# Computed effects of nanobody mutations at a GCN5-related N-acetyltransferase surface

The target is a GCN5-related N-acetyltransferase from *Staphylococcus massiliensis*.

Target sequence: MLKIADTKEALNHCFEIRKQVFVDEQGVPPSLEIDQYEDEATHVLLTEYGCPIATGRFREYKDGIKIERVAVIKSHRKLGLGKKVLDYIEYQAKSNNKTKFYLNAQTQAIPFYESLGYYKYGDVFKDAGISHYAMVKEA

Starting nanobody, numbered sequentially along the chain: EVQLVESGGGLVQPGGSLRLSCAASGGTFSKLNLGWFRQAPGKEREFVAAIIVRTGYTAYADSVKGRFTISADNSKNTAYLQMNSLKPEDTAVYYCAKVKERGSYDWGQGTLVTVSS

This is the structural model for those sequences.
């Protein structure tokens, strides 16, 4: 089930999912995966049958929120779980009167975010060697 | 503004142990993400270990897994690097770092570790 990760155990599950997806699978150096926003951000965790399977985080950003670190473990992809995480984050943000949602999408993920109402802006840029576009959704 | 001061470096024989300290001041320690990096002469600075102080989550470079342990003590505003089973290739200046945006750090001054017979 989806929840805010507000315990040490739940937060560490979020970080372990990120390690599996970004470090082990995508090759992001461990030194680049952790950043200064870990304490500021609100982390979300999806568990199924006691197993941590998906995560994301969000923080205040400009006139809305920034959504970051959305990850689903490989064995559970293509089951709509990324959308579930995003929907939950957007719902939490709306509950705090934040209706503008920012993210940086890897270029291969752009069609996924466009199907959810996000649109690109600005130019392509690299982060940890991976091409991205900034995207935004207004609810 | 957080300031970082490393200590605990020195000369040690292969197979020996050292514990490095990184004292932090000027901020809220429990909100920091801290790392250790090292730089051997003529080489680039390389990642060693990191800790999310709030949760105790740790990450290590493959070259040090099983030998080095990063930890933090909130009561002393200090992070530690326990280095065991030291090898000559561990010889370097070791830097404590405050993690900022990806790939961006605030650095301490460094402490020299020499592993030699």
């Amino acid at each position: 089930m989806l929840k805010i990760a507000d315990t040490k155990e739940a937060l560490n599950h979020c970080f372990e999912i990120r390690k599996q997806v970004f470090v082990d699978e995508q090759g992001v150096p461990p030194s680049l995966e952790i950043d200064q926003y870990e304490d500021e951000a609100t982390h979300v965790l999806l568990t199924e049958y006691g197993c941590p399977i998906a995560t994301g985080r969000f923080r205040e950003y400009k006139d809305g929120i920034k959504i970051e670190r959305v990850a689903v473990i490989k064995s559970h992809r293509k089951l709509g779980l990324g959308k579930k995480v995003l929907d939950y984050i957007e719902y939490q943000a709306k509950s705090n009167n934040k209706t503008k949602f920012y993210l940086n999408a890897q270029t291969q993920a752009i069609p996924f975010y466009e199907s959810l109402g996000y649109y690109k802006y600005g130019d392509v840029f690299k982060d940890a060697g991976i091409s991205h576009y900034a995207m935004v959704k207004e609810a | 503004e957080v300031q970082l001061v490393e200590s605990g470096g020195g000369l040690v024989q292969p197979g020996g142990s050292l514990r490095l300290s990184c004292a932090a001041s000027g901020g809220t320690f429990s909100k920091l993400n801290l790392g250790w990096f090292r730089q051997a002469p003529g080489k680039e600075r390389e990642f060693v270990a990191a800790i999310i102080v709030r949760t105790g989550y740790t990450a290590y470079a493959d070259s040090v897994k099983g030998r080095f342990t990063i930890s933090a003590d909130n009561s002393k505003n200090t992070a530690y690097l326990q280095m065991n089973s030291l090898k000559p290739e561990d010889t370097a200046v070791y830097y404590c770092a405050k993690v900022k945006e990806r790939g961006s750090y605030d650095w301490g001054q460094g402490t020299l570790v020499t592993v030699s017979s």

All structures and binding outcomes described here were computed, not measured in an experiment.

## 1. R54F + T55V

The starting nanobody served as the first reference. Both mutations fell in CDR2. Arg54 formed a salt bridge with target Asp39 and hydrogen-bonded to that residue's backbone, while Thr55 packed against target Leu11 and hydrogen-bonded to Asn12. With both changes in place, predicted affinity rose, and this design became the new reference. Phe54 now lay against target Glu38 and Asp39, and Val55 against Lys8, Leu11 and Phe15. The added nonpolar contact may have outweighed the lost polar bonds, but the pair was not separated, so neither mutation can be credited alone.

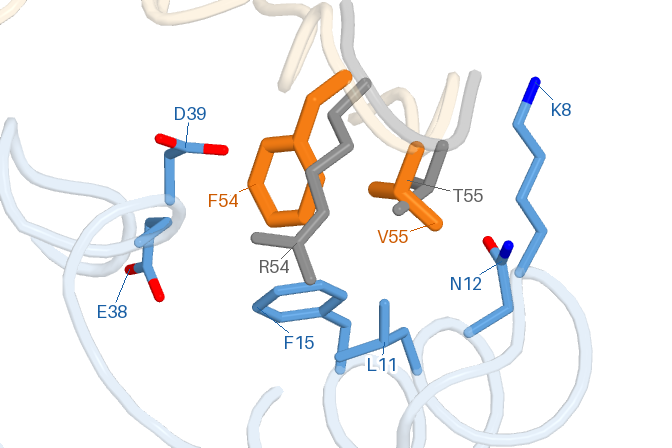
R54F + T55V in close-up, with the old side chains in gray, the new ones in orange and target residues Lys8, Leu11, Asn12, Phe15, Glu38 and Asp39 in blue. Only one of the repeated predictions is pictured each time, with dashes for its possible hydrogen bonds; only those that persist from model to model count as bonds in the text.

## 2. N33D + R102K

Asn33, in CDR1, packed against target Ile34 and hydrogen-bonded to the backbone of Asp35. Arg102, in CDR3, formed a salt bridge with target Asp127, hydrogen-bonded to the backbone of Leu32, and sat near the like-charged Arg69. This double mutation was predicted to weaken binding severely, and the reference stayed as it was. The model did not place the variant reliably, so its contacts cannot be read. One plausible cause is repulsion between the new acid at position 33 and the acidic target residues nearby, though the pair alone cannot show which change did the harm.

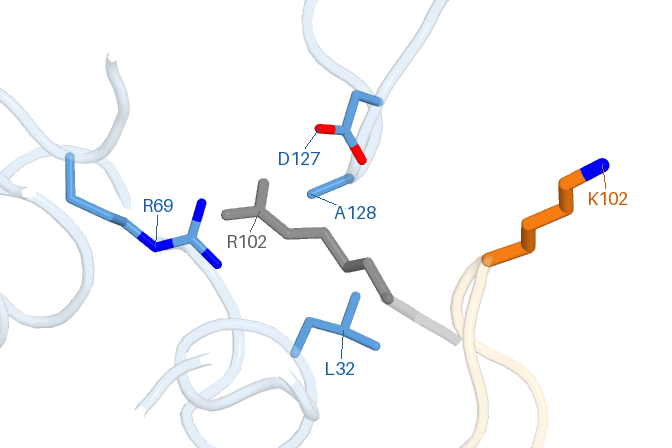
R102K laid onto the earlier design's pose, with target residues Leu32, Arg69, Asp127 and Ala128.

## 3. F54P + A59M

Both positions are in CDR2. In the reference, Phe54 packed against target Glu38 and Asp39, whereas Ala59 made only slight contact with Ile34. Predicted binding was essentially unchanged, and the reference was kept. Pro54 lost most of its predecessor's contact, but Met59 packed against target Pro30 and Ile34. The larger side chain at 59 may have compensated for the smaller one at 54. Elsewhere, Tyr57 gained a hydrogen bond to target Glu16 but no longer packed against Ile34.

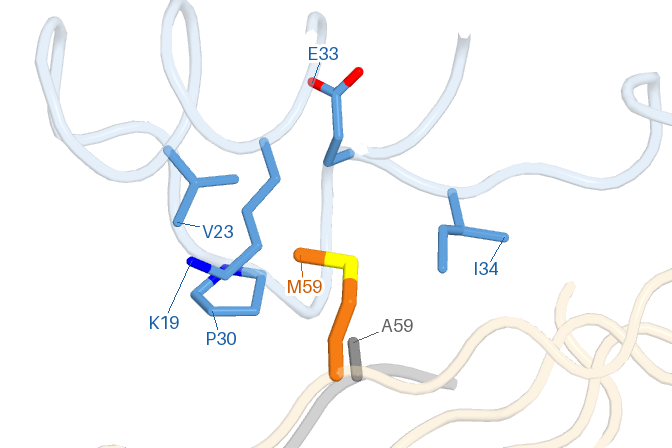
A59M in close-up, with target residues Lys19, Val23, Pro30, Glu33 and Ile34.

## 4. F54H

This design tested position 54 by itself, again starting from Phe54 and its packing against target Glu38 and Asp39. The modelled interface deteriorated, and the reference did not change. His54 only grazed target Lys8 and Asp39. Histidine is smaller and more polar than phenylalanine, so the likely cost was the lost packing.

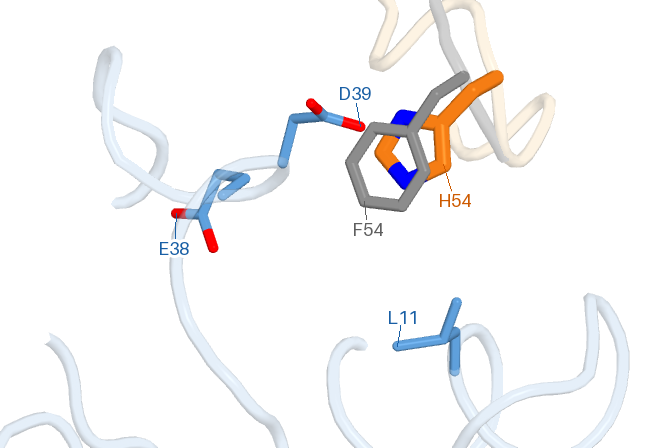
F54H in close-up, with target residues Leu11, Glu38 and Asp39.

## 5. Y57Q

Tyr57, in CDR2, packed against four target residues: Asn12, Phe15, Glu16 and Ile34. Replacing it with glutamine was predicted to impair binding drastically, so the reference remained in place. No trustworthy placement of the variant emerged, and its new contacts are therefore unknown. Glutamine has no aromatic ring, and losing that broad surface beside Phe15 and Ile34 is a reasonable explanation.

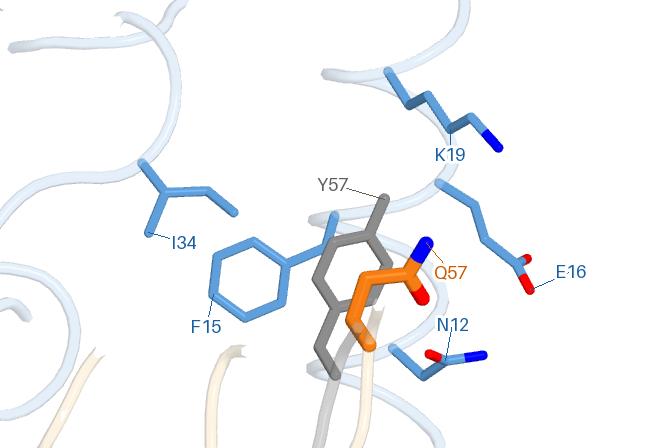
Y57Q in close-up, with target residues Asn12, Phe15, Glu16, Lys19 and Ile34.

## 6. K100R

Lys100, in CDR3, met the target through a hydrogen bond between its own backbone and that of Gln36. The mutation to arginine kept the positive charge. Predicted affinity fell, and the design was not carried forward. Arg100 retained the same backbone bond, so the listed contacts do not explain the decline.

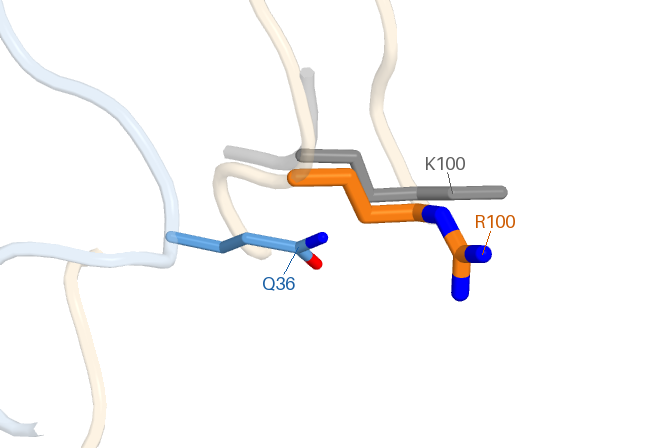
K100R in close-up, with target residue Gln36.

## 7. V99I

Val99, also in CDR3, packed against target Asp35. Isoleucine is a slightly larger aliphatic side chain. The modelled interface improved, and V99I was carried into the new reference. Ile99 packed against target Ile34 as well as Asp35, which suggests that the extra bulk added useful nonpolar contact. This came despite a loss nearby: Arg102 gave up its packing and hydrogen bond at target Leu32, and also moved out of the range of Arg69.

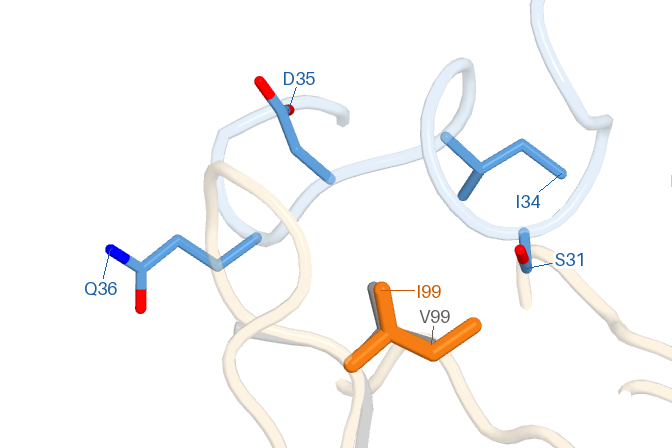
V99I in close-up, with target residues Ser31, Ile34, Asp35 and Gln36.

## 8. F54S + Y105F

Phe54 still packed against target Glu38 and Asp39. Tyr105, in CDR3, hydrogen-bonded to the backbone of target Ser31. Together, the two mutations were predicted to weaken binding, and the reference stood. Ser54 made only marginal contact with target Lys8 and Asp39. Phe105 packed against Ser31 but, lacking a hydroxyl group, could not keep the hydrogen bond. Either loss could have contributed, and this design does not divide the blame.

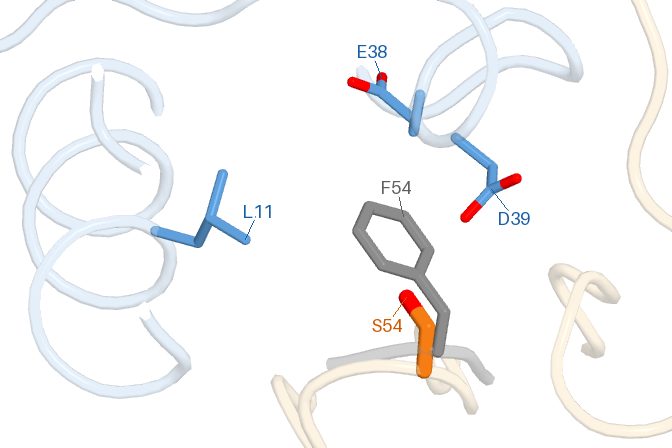
F54S in close-up, with target residues Leu11, Glu38 and Asp39.

## 9. N33S + V55T

Asn33 packed against target Ile34 and Glu38 and hydrogen-bonded to the backbone of Asp35. Val55 packed against target Leu11 and Phe15, and V55T returned this position to its starting residue. Predicted binding was improved, and both mutations entered the new reference. Ser33 kept the hydrogen bond to Asp35 but lost the packing. Thr55 kept its neighbors and added a hydrogen bond to target Asn12, while Arg102 regained a salt bridge with Asp127. These polar gains may account for the improvement, but the two mutations were not tested apart.

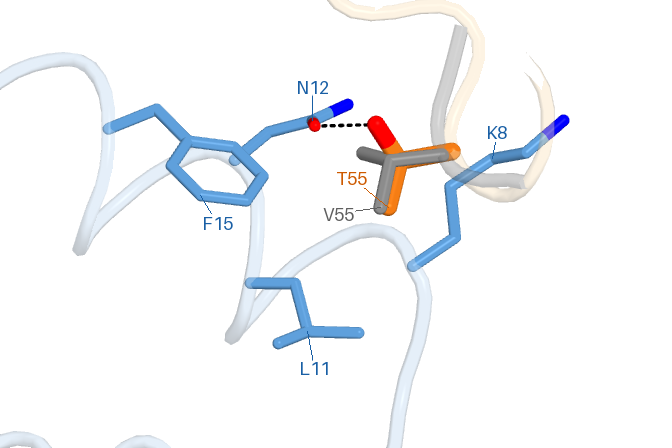
V55T in close-up, with target residues Lys8, Leu11, Asn12 and Phe15.

## 10. A50K + I99L

Ala50, in CDR2, lightly touched target Ile34, and Ile99 packed against the same residue. Predicted affinity fell sharply with the double mutation, leaving the reference unchanged. The variant had no dependable modelled position, so its contacts remain unknown. A long, charged lysine replacing a small alanine beside Ile34 may have been poorly accommodated, but a contribution from leucine at 99 cannot be excluded.

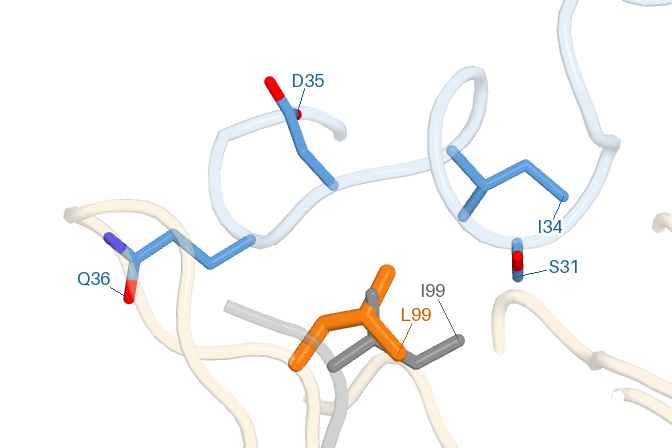
I99L laid onto the earlier design's pose, with target residues Ser31, Ile34, Asp35 and Gln36.

## 11. K31N + F54I

Lys31, in CDR1, packed against target Asp39. Phe54 packed against Leu11, Glu38 and Asp39. The modelled interface deteriorated greatly, and neither mutation was adopted. Asn31 scarcely reached Asp39, and Ile54 packed against Asp39 alone. Further away, Ile99 no longer packed against Ile34, and the backbone bond between Lys100 and target Gln36 disappeared. Losing a positive charge near Asp39 and an aromatic ring at 54 could both have mattered; their shares are unresolved.

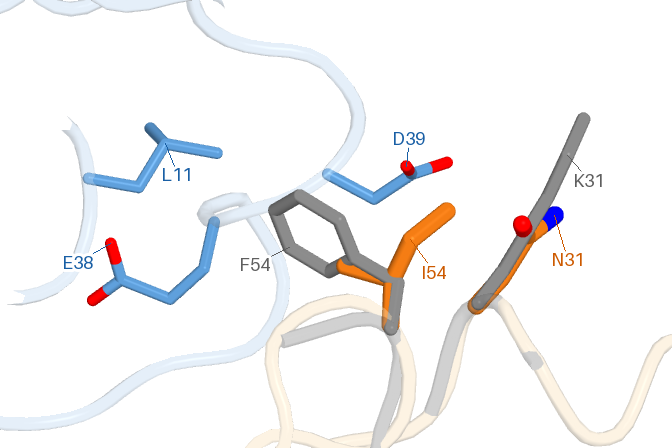
K31N + F54I in close-up, with target residues Leu11, Glu38 and Asp39.

## 12. Y57H + A59P

Tyr57 packed against target Asn12, Phe15 and Ile34, while Ala59 made minor contact with Pro30 and Ile34. The two mutations together were predicted to impair binding severely, and the reference was retained. His57 packed only against Phe15, and Pro59 only brushed Pro30. Phe54 also lost its packing against target Glu38. The smaller ring at 57 probably covered less of the target, although a part played by proline at 59 remains possible.

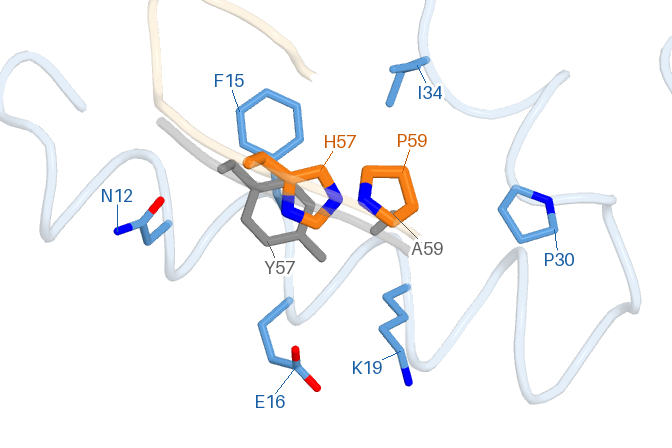
Y57H + A59P in close-up, with target residues Asn12, Phe15, Glu16, Lys19, Pro30 and Ile34.

## 13. R102K

Here R102K was examined without a partner. Arg102 packed against target Asp127 and formed a salt bridge with it. Predicted binding was about the same, and arginine stayed in the reference. Lys102 still packed against Asp127, though the salt bridge was no longer present in the model. Lysine's positive charge may remain favorable near this acid.

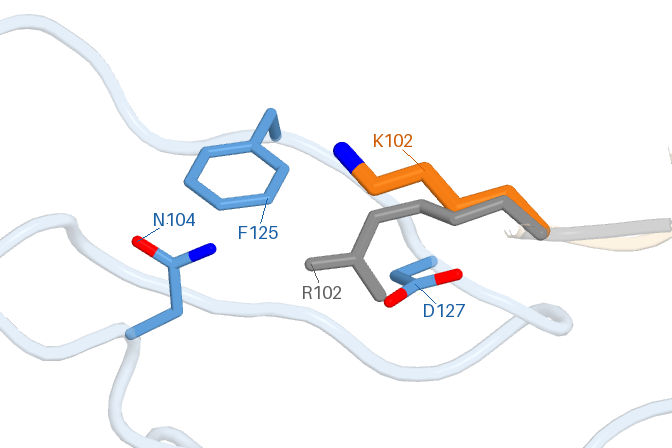
R102K in close-up, with target residues Asn104, Phe125 and Asp127.

## 14. I52Q

Ile52, in CDR2, packed against target Phe15, Ile34 and Glu38. Its replacement by glutamine was predicted to weaken binding strongly, and the reference was unaltered. Gln52 kept contact with Phe15 and Glu38 but not with Ile34. Tyr57 also stopped packing against Asn12, and the backbone bond from Lys100 to Gln36 was lost. A polar side chain is probably a poor substitute for isoleucine beside nonpolar Phe15 and Ile34.

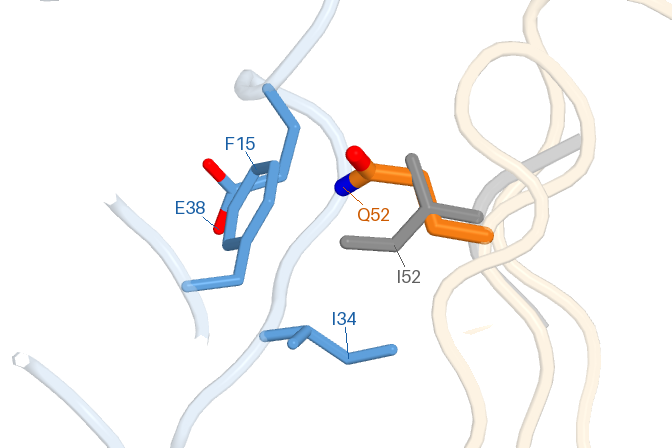
I52Q in close-up, with target residues Phe15, Ile34 and Glu38.

## 15. K100L + G103F

Both mutations were in CDR3. Lys100 made its backbone bond to target Gln36, and Gly103 had slight contact with Leu32. Predicted affinity dropped markedly, so the reference was not replaced. Yet Leu100 preserved the backbone bond and packed against Gln36, Phe103 packed against Leu32, and Arg102 gained packing against Leu32 and Ala128. The contacts therefore offer no explanation for the result.

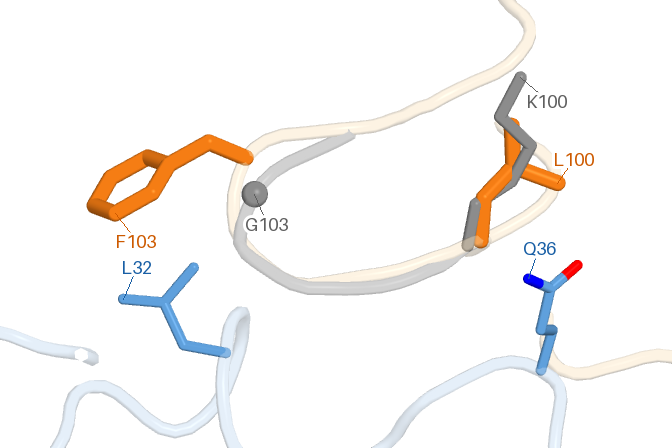
K100L + G103F in close-up, with target residues Leu32 and Gln36.

## Final design

The best design overall was the reference set by N33S + V55T. Relative to the starting nanobody, it carries N33S, R54F and V99I, and its predicted binding is far better.

Final sequence: EVQLVESGGGLVQPGGSLRLSCAASGGTFSKLSLGWFRQAPGKEREFVAAIIVFTGYTAYADSVKGRFTISADNSKNTAYLQMNSLKPEDTAVYYCAKIKERGSYDWGQGTLVTVSS

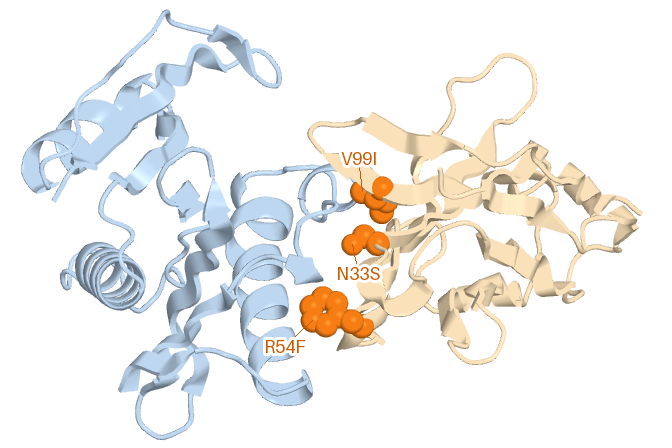
The whole final complex, with the target in pale blue, the nanobody in pale orange and the side chains that differ from the start shown as orange spheres.

## What this target wants from a binder

The predictions favor a nonpolar center in CDR2. Ile52 and Tyr57 cover target Phe15 and Ile34, and glutamine at either position was strongly unfavorable on its own. Histidine at 57 also did badly, though alongside A59P.

At position 54, the predictions favor phenylalanine against Leu11, Glu38 and Asp39. Histidine alone was worse, and serine and isoleucine were worse in pairs. Proline held level only with A59M, so a partner may matter there. Position 55 accepts threonine or valine in good designs, with no isolated comparison to rank them.

In CDR1, a small, neutral, hydrogen-bonding residue at 33 suits the backbone of Asp35. Aspartate is best avoided: its design failed alongside R102K, which was neutral when tested alone in a later reference. Lys31 is worth keeping near Asp39, although its only replacement was tested together with F54I.

In CDR3, isoleucine at 99 is preferred to valine for packing against Ile34; leucine remains uncertain because it was tried only with A50K. Position 102 should carry a positive charge facing Asp127, from either arginine or lysine. Lys100 is best left alone, even though the contacts do not show why arginine was worse. Tyr105 seems worth retaining for its hydrogen bond to Ser31, with the caution that Y105F was never tested alone.